The target is a helix-turn-helix protein from Nitrobacteraceae: MKSMMTKDDVRAARTALGKMWKPGGAPLTAQELVRALGLSEDHGTDHVYNMEKGKSAVSGTIEMLLRIYLAGGVPPDDVVIFKDAPKRAR

The starting design is an 81-residue minibinder: SEEEIRELIEKLKELLRRIEEMGVIDPPAKDLMGSVRKLIRIVSNGRTGKFSIEELIQWLKDTIDELKKLLEEAEEAAEEQ

In silico complex, binder last:
């Protein structure tokens, strides 16, 4: 299946996930989205910005991750941005 | 169907390992592999929310095909050395 996400969809996802995950409801920062998507720390923020500008296509894997998160999936522990969420159930 | 997902996840893990063993990873391939690792962790922990299992299987199969292409390209580049 080919990616159908646009630049507007990526910006909307950053906003929506911020509301879902952050205690203040602020949009995710580009760096937080980089960590959620598993992008490299070296180039990941540029990759995010380029997708939002329409200069880079959204890959199928990125779309799948975003769609999972928007469907209520939970990011891995290494993307911890929930101040009031339990850290790890144990 | 959950068995099918588990099998697809194991294939993804093996392909990632083989690509990393090639040792030549450019930035676009590195980003793809990083995103695949996140996907593996989410699926393996059952953290997919309300995402459709049937759709998940299709996306995993497509991702396997992308990693197979990446591995083949890396192997061909190494032979051109």
């Amino acid at each position: 299946m080919k990616s159908m996400m646009t630049k507007d969809d990526v910006r909307a996802a950053r906003t929506a996930l911020g509301k879902m995950w952050k205690p203040g409801g602020a949009p995710l920062t580009a760096q937080e989205l980089v960590r959620a998507l598993g992008l490299s720390e070296d180039h990941g923020t540029d990759h995010v910005y380029n997708m939002e500008k329409g200069k880079s296509a959204v890959s199928g894997t990125i779309e799948m991750l975003l769609r999972i998160y928007l469907a209520g999936g939970v990011p891995p522990d290494d993307v911890v941005i929930f101040k009031d969420a339990p850290k790890r159930a144990r | 169907s959950e068995e099918e997902i588990r099998e697809l996840i194991e294939k993804l893990k093996e392909l990632l390992r083989r690509i990393e063993e090639m040792g030549v990873i450019d930035p676009p391939a590195k980003d793809l592999m990083g995103s695949v690792r996140k996907l593996i962790r989410i699926v393996s922990n059952g953290r997919t929310g309300k995402f459709s299992i049937e759709e998940l299987i299709q996306w995993l199969k497509d991702t396997i095909d992308e990693l197979k292409k990446l591995l083949e390209e890396a192997e061909e580049a190494a032979e051109e050395q």

The site centres on a hydrophobic target helix bearing Met64, Leu65 and Ile68, flanked by loops around Ser40 and Pro76. The binder meets it with helices 2 and 3 and the loop between them. All structures and outcomes here are computed, and none has been checked by experiment.

The first candidate has lysine in place of Arg41, which forms a salt bridge from helix 2 to target Asp78, and isoleucine in place of Phe51, a loop residue against target Arg67 and Ile68. The changes do essentially nothing to predicted binding. Lys41 loses the bridge, while Ile51 meets target Ile68 and Ala71, suggesting that another hydrophobic group can serve there.

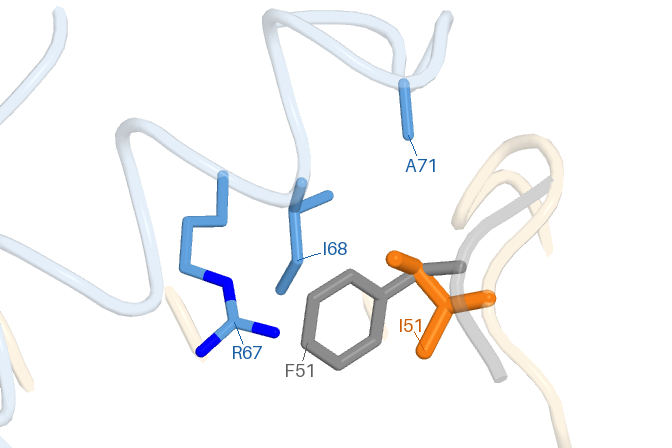
Isoleucine (orange) in place of Phe51 (gray), with target Arg67, Ile68 and Ala71 (blue). These views use one predicted model apiece and draw its polar contacts as dashes; some don't hold up in repeat predictions, and the text doesn't count them.

Next come lysine in place of Leu39, which rests on target Met64 and Leu65, and aspartate in place of Glu66, which grazes target Thr61. Modelled affinity comes out far behind the starting design. Lys39 touches target Thr61 and Met64 but leaves Leu65. Burying a charge there is probably costly, though the aspartate may contribute.

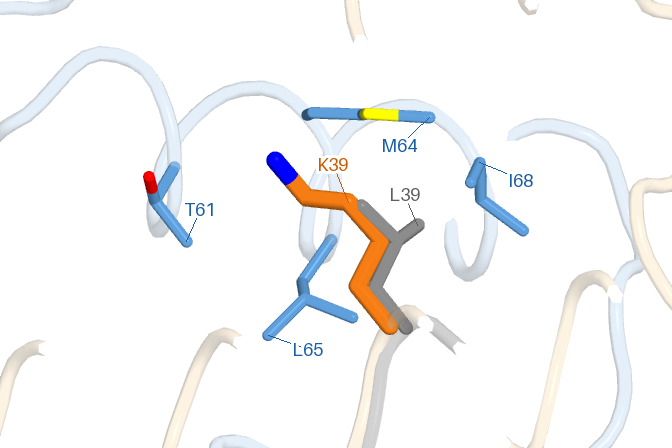
Lysine in place of Leu39, with target Thr61, Met64, Leu65 and Ile68.

Helix 3 receives glutamate in place of Gln58 and valine in place of Thr63, residues that skim target Met1 and Thr61 respectively. Per the model, the pair probably enhances recognition. Glu58 has no lasting contact, whereas Val63 settles against target Thr61, perhaps a better fit for a nonpolar group. This candidate becomes the working design.

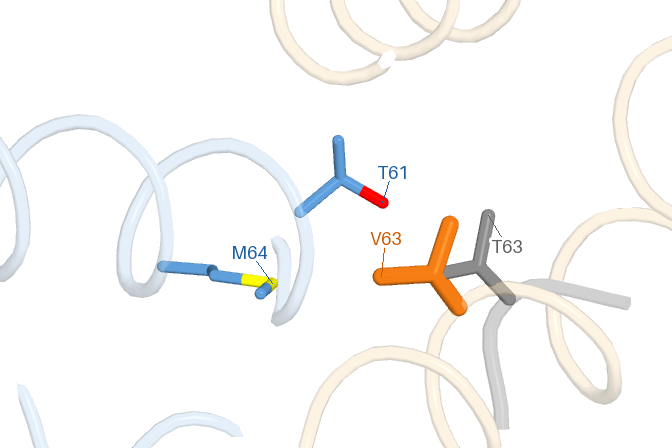
Valine in place of Thr63, with target Thr61 and Met64.

The loop takes tryptophan in place of Lys50, whose backbone bonds to target Ala71, and tyrosine in place of Phe51, beside target Arg67 and Ile68. The predicted effect is to reduce binding relative to the working design. Both residues keep their partners and add contact with target Ala71, so the local contacts do not explain the loss.

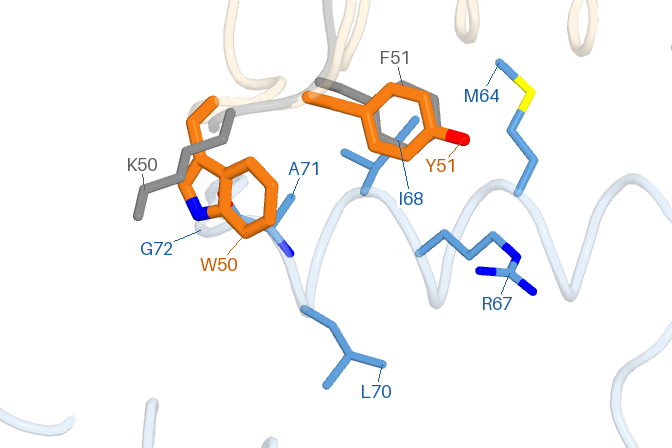
Tryptophan in place of Lys50 and tyrosine in place of Phe51, with target Arg67, Ile68 and Ala71.

Arginine in place of Glu66 alters a residue that now hydrogen-bonds to the backbone of target Gly60 and Thr61 and to the latter's side chain. Computed affinity falls behind the working design. Arg66 finds no stable partner. A carboxylate likely suits the exposed amides at the start of this target helix, where a positive charge does not.

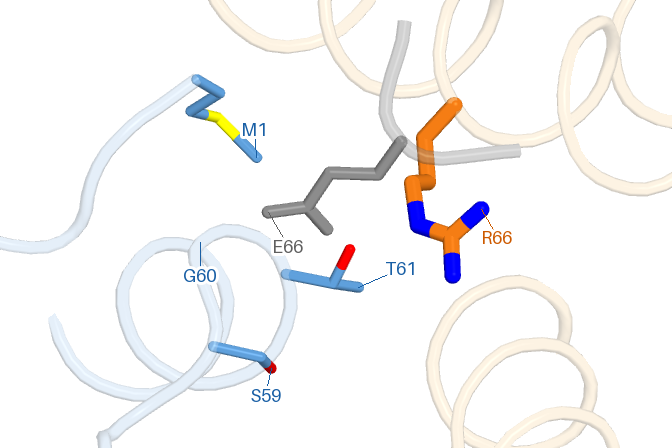
Arginine in place of Glu66, with target Ser59, Gly60 and Thr61.

Another candidate has tyrosine in place of Arg41, which contacts target Pro76 and Asp78, and valine in place of Ile42, which contacts target Tyr69 and Pro76. The model suggests that recognition stays intact. Tyr41 keeps only target Pro76, and Val42 only target Tyr69. A new hydrogen bond from binder Arg47 to target Pro75 may compensate. The working design stands.

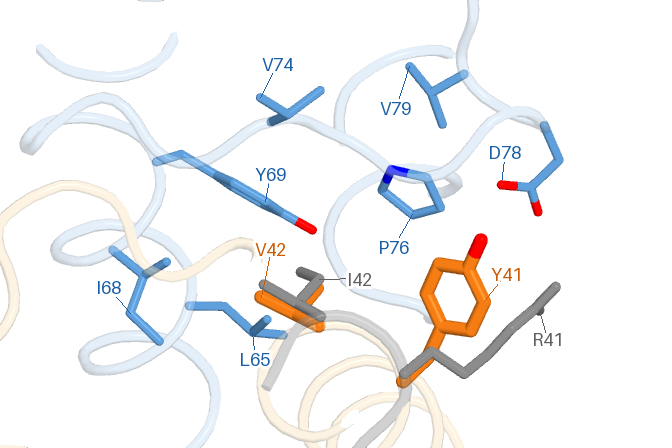
Tyrosine in place of Arg41 and valine in place of Ile42, with target Tyr69, Pro76 and Asp78.

Alanine in place of Gly34 adds a methyl group where helix 2 brushes target Leu37 and Gly38. The change reduces predicted binding. Ala34 gains no contact, and binder Asp31 loses its hold on target His47, possibly because the helix needs a close approach here.

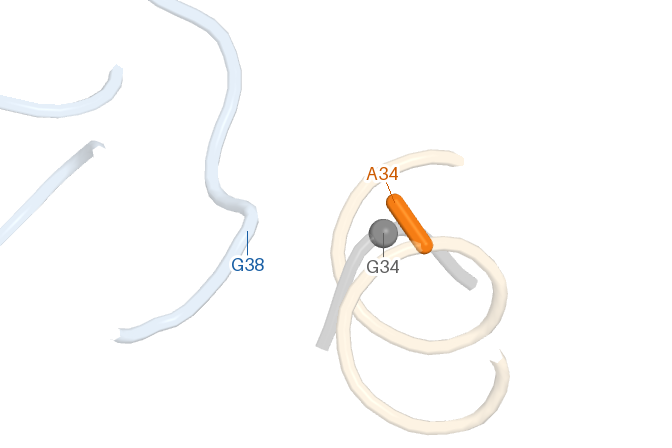
Alanine in place of Gly34, with target Gly38.

Valine in place of Ile42, against target Tyr69 and Pro76, is now paired with glutamate in place of Asn45, at the edge of target Pro76. Predicted affinity comes out ahead. Both positions keep their partners, while binder Arg47 gains packing and a hydrogen bond at target Pro75. The loop may sit better, but neither change can be credited alone. Both enter the working design.

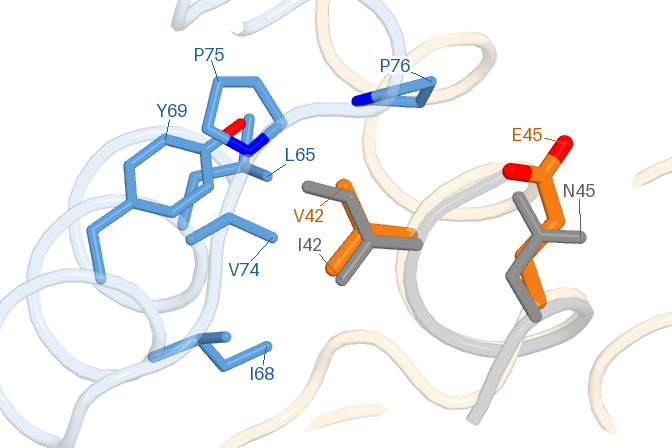
Valine in place of Ile42 and glutamate in place of Asn45, with target Tyr69, Pro75 and Pro76.

The next candidate has phenylalanine in place of Ser35, loosely surrounded by target residues including Leu37, Thr61 and Leu65, and glycine in place of Lys50, backbone-bonded to target Ala71. Per the model, recognition is probably severely impaired. Phe35 presses on target Thr61 and Leu65, and the Gly50 backbone switches to target Arg67. Crowding and a slacker loop are both plausible causes.

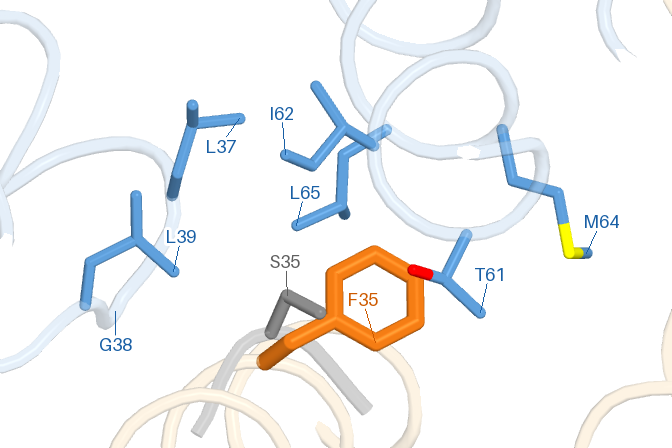
Phenylalanine in place of Ser35, with target Leu37, Thr61 and Leu65.

Proline in place of Phe51 exchanges the ring lying on target Arg67 and Ile68. The computed effect is a large reduction in binding. Pro51 makes no sustained contact, and binder Lys50 loses its backbone bond to target Ala71. Proline probably both removes packing and distorts the loop.

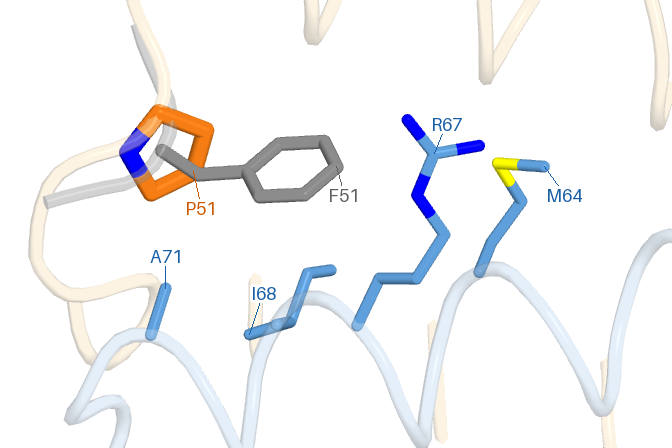
Proline in place of Phe51, with target Arg67, Ile68 and Ala71.

Glutamine in place of Trp59 changes a helix 3 residue spanning target Lys2, Glu63, Met64 and Arg67. Expected affinity comes out even, and the change is not kept. Gln59 retains only target Met64, but a new salt bridge from binder Glu55 to target Arg67 may offset the lost packing.

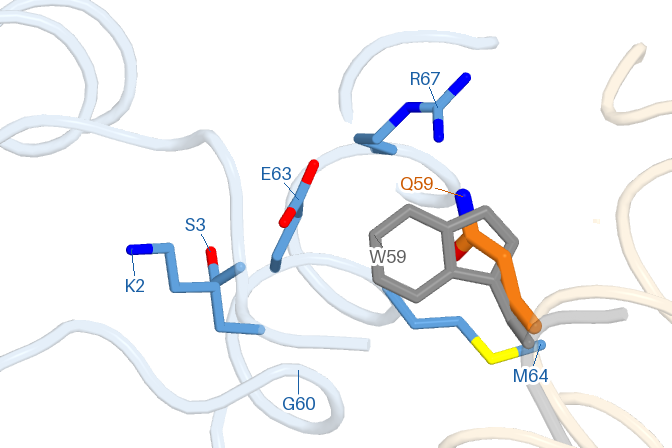
Glutamine in place of Trp59, with target Lys2, Glu63, Met64 and Arg67.

Aspartate in place of Pro27 affects a position with no stable contact in the working design. According to the model, recognition is probably unchanged. Asp27 reaches target His43 while binder Asp31 loses a hydrogen bond to target Ser40, perhaps an even trade. Proline stays.

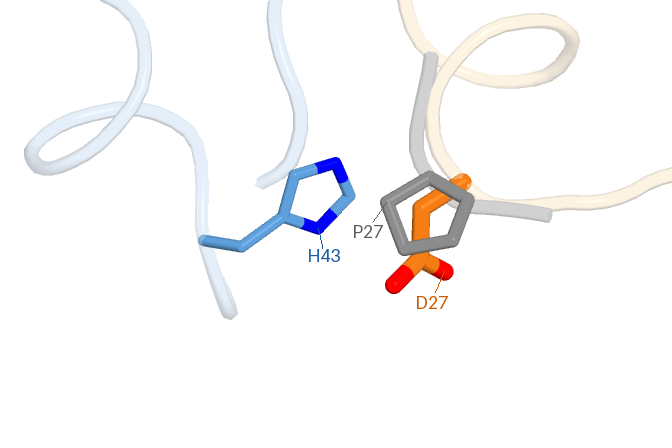
Aspartate in place of Pro27, with target His43.

Tyrosine in place of Leu32, which grazes target Ser59 and Thr61, accompanies alanine in place of Arg47, which lies along target Val74, Pro75 and Pro76. Together they sharply reduce predicted binding. Tyr32 hydrogen-bonds to target Thr61, but binder Val63 loses that partner, and Ala47 holds only target Val74. Either disturbance could be responsible.

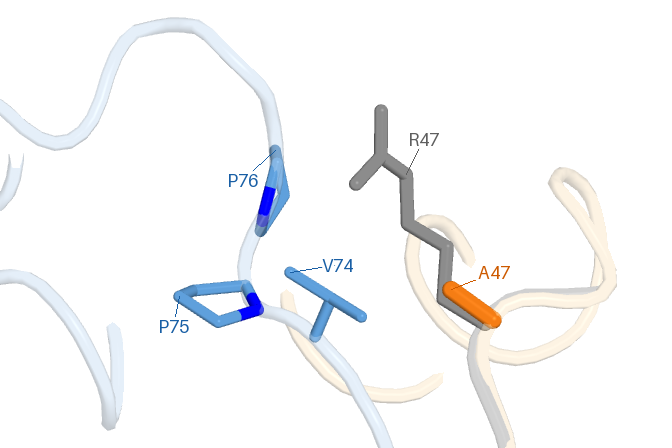
Alanine in place of Arg47, with target Val74, Pro75 and Pro76.

Phenylalanine in place of Leu39, on target Thr61, Met64 and Leu65, comes with tyrosine in place of Trp59, whose partners include target Met64 and Arg67. Modelled affinity trails the working design. Phe39 reaches target Ile68 and Tyr59 hydrogen-bonds to target Arg67, but binder Leu60, Val63 and Glu66 each lose a contact. The larger residue at 39 may displace helix 3.

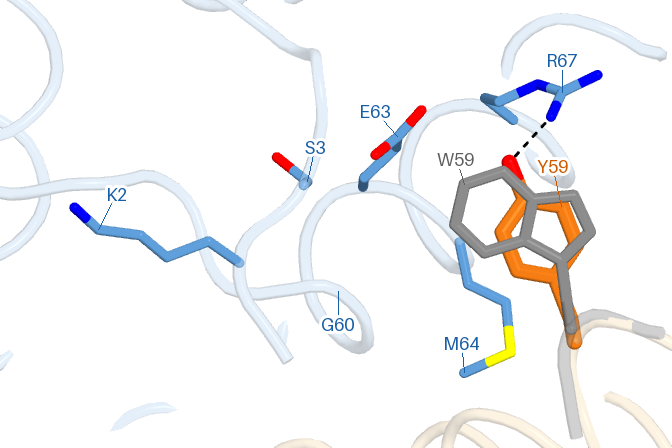
Tyrosine in place of Trp59, with target Glu63, Met64 and Arg67.

The loop next takes valine in place of Thr48, which contacts target Ile68, and tyrosine in place of Gly49, which skims target Ala71 through Gly73. The model indicates that recognition probably suffers greatly. Val48 keeps its partner, Tyr49 finds none, and binder Lys50 loses its backbone bond to target Ala71. The turn may need glycine's conformational freedom.

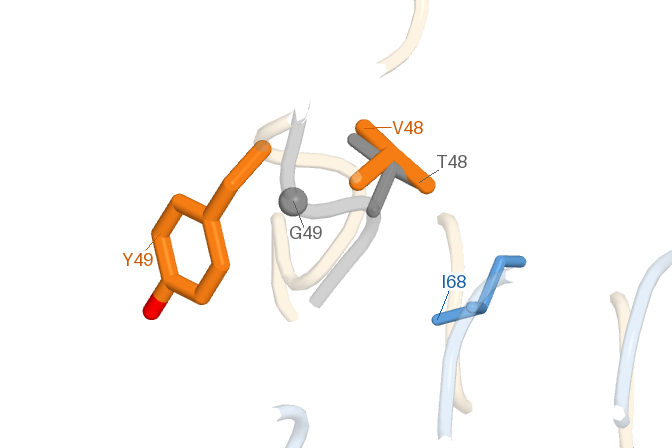
Valine in place of Thr48 and tyrosine in place of Gly49, with target Ile68 and the old binder laid onto the new pose.

Methionine in place of Gly34, near target Leu37 and Gly38, is combined with serine in place of Val63, against target Thr61. The effect is weaker predicted binding. Met34 reaches target Ser40 and Ser63 hydrogen-bonds to target Thr61, while binder Lys38 loses its bond to target Arg35. Bulk at 34 or polarity at 63 could be the cause.

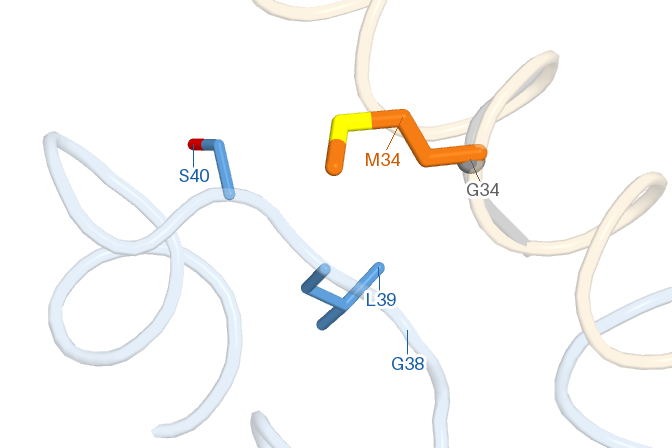
Methionine in place of Gly34, with target Gly38, Leu39 and Ser40.

Arginine in place of Lys30, which touches target Ser40, joins aspartate in place of Arg47, which follows target Val74 through Pro76. Computed affinity comes out behind. Arg30 has no consistent partner, and Asp47 touches only target Val74, without the backbone bond. A short acid probably fits poorly beside target Asp77 and Asp78.

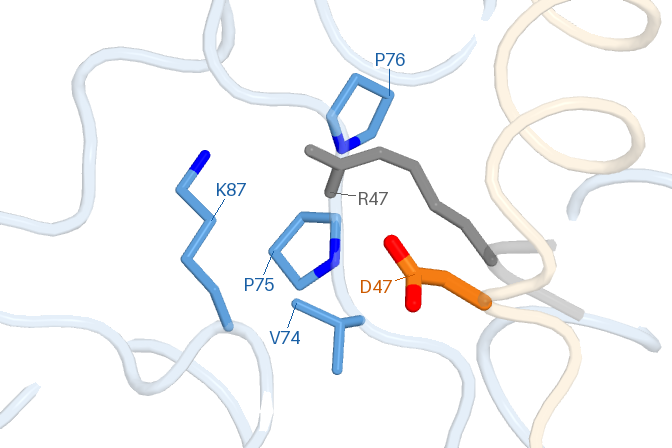
Aspartate in place of Arg47, with target Val74, Pro75 and Pro76.

Tyrosine in place of Pro28 changes an early helix 2 position that lacks a steady partner. Per the model, it probably enhances recognition. Tyr28 lies against target His47 and hydrogen-bonds to target Asn50, so its ring and hydroxyl appear to extend the interface. The change is kept.

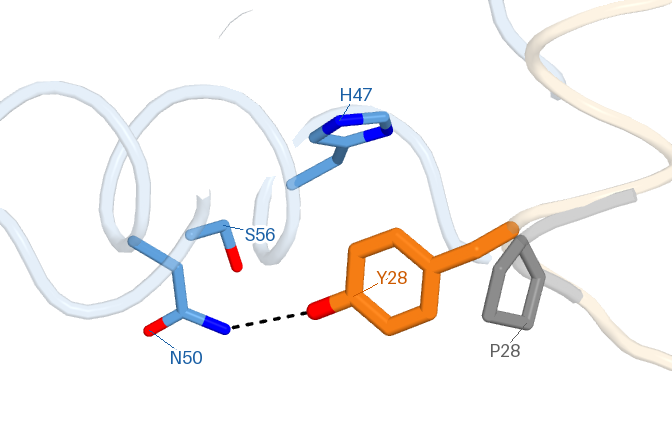
Tyrosine in place of Pro28, with target His47, Asn50 and Ser56.

The best design overall carries Tyr28, Val42, Glu45, Glu58 and Val63, and has a confidently modelled interface with far better predicted binding than the start: SEEEIRELIEKLKELLRRIEEMGVIDPYAKDLMGSVRKLIRVVSEGRTGKFSIEELIEWLKDVIDELKKLLEEAEEAAEEQ

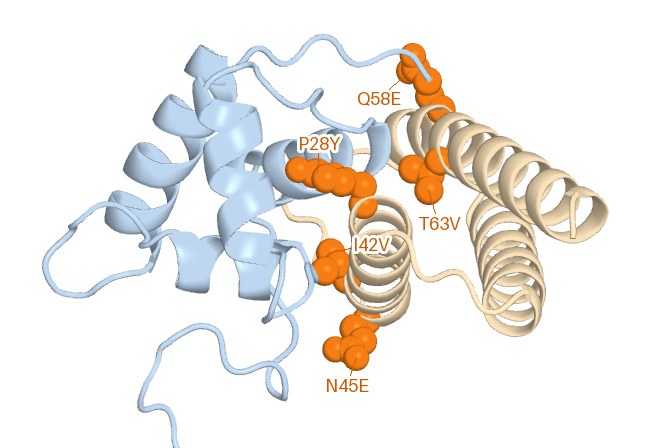
The final complex, with the target pale blue, the binder pale orange and the changed side chains as orange spheres.

The predictions favor a hydrophobic centre, with binder Leu39 on target Met64 and Leu65, Val63 on target Thr61, and nonpolar side chains at binder 42 and 51 around target Ile68. Around it, they favor Tyr28 and Asp31 near target His47, Glu66 at the start of the target helix, and the long, basic Arg47 along target Val74 to Asp77. Binder positions 27, 41 and 59 appear more tolerant. The predictions disfavor added bulk at binder 34, proline at 51 and arginine at 66. Paired changes also argue, less directly, against charge or an aromatic ring at 39, large residues at 35 or 49, and short side chains at 47.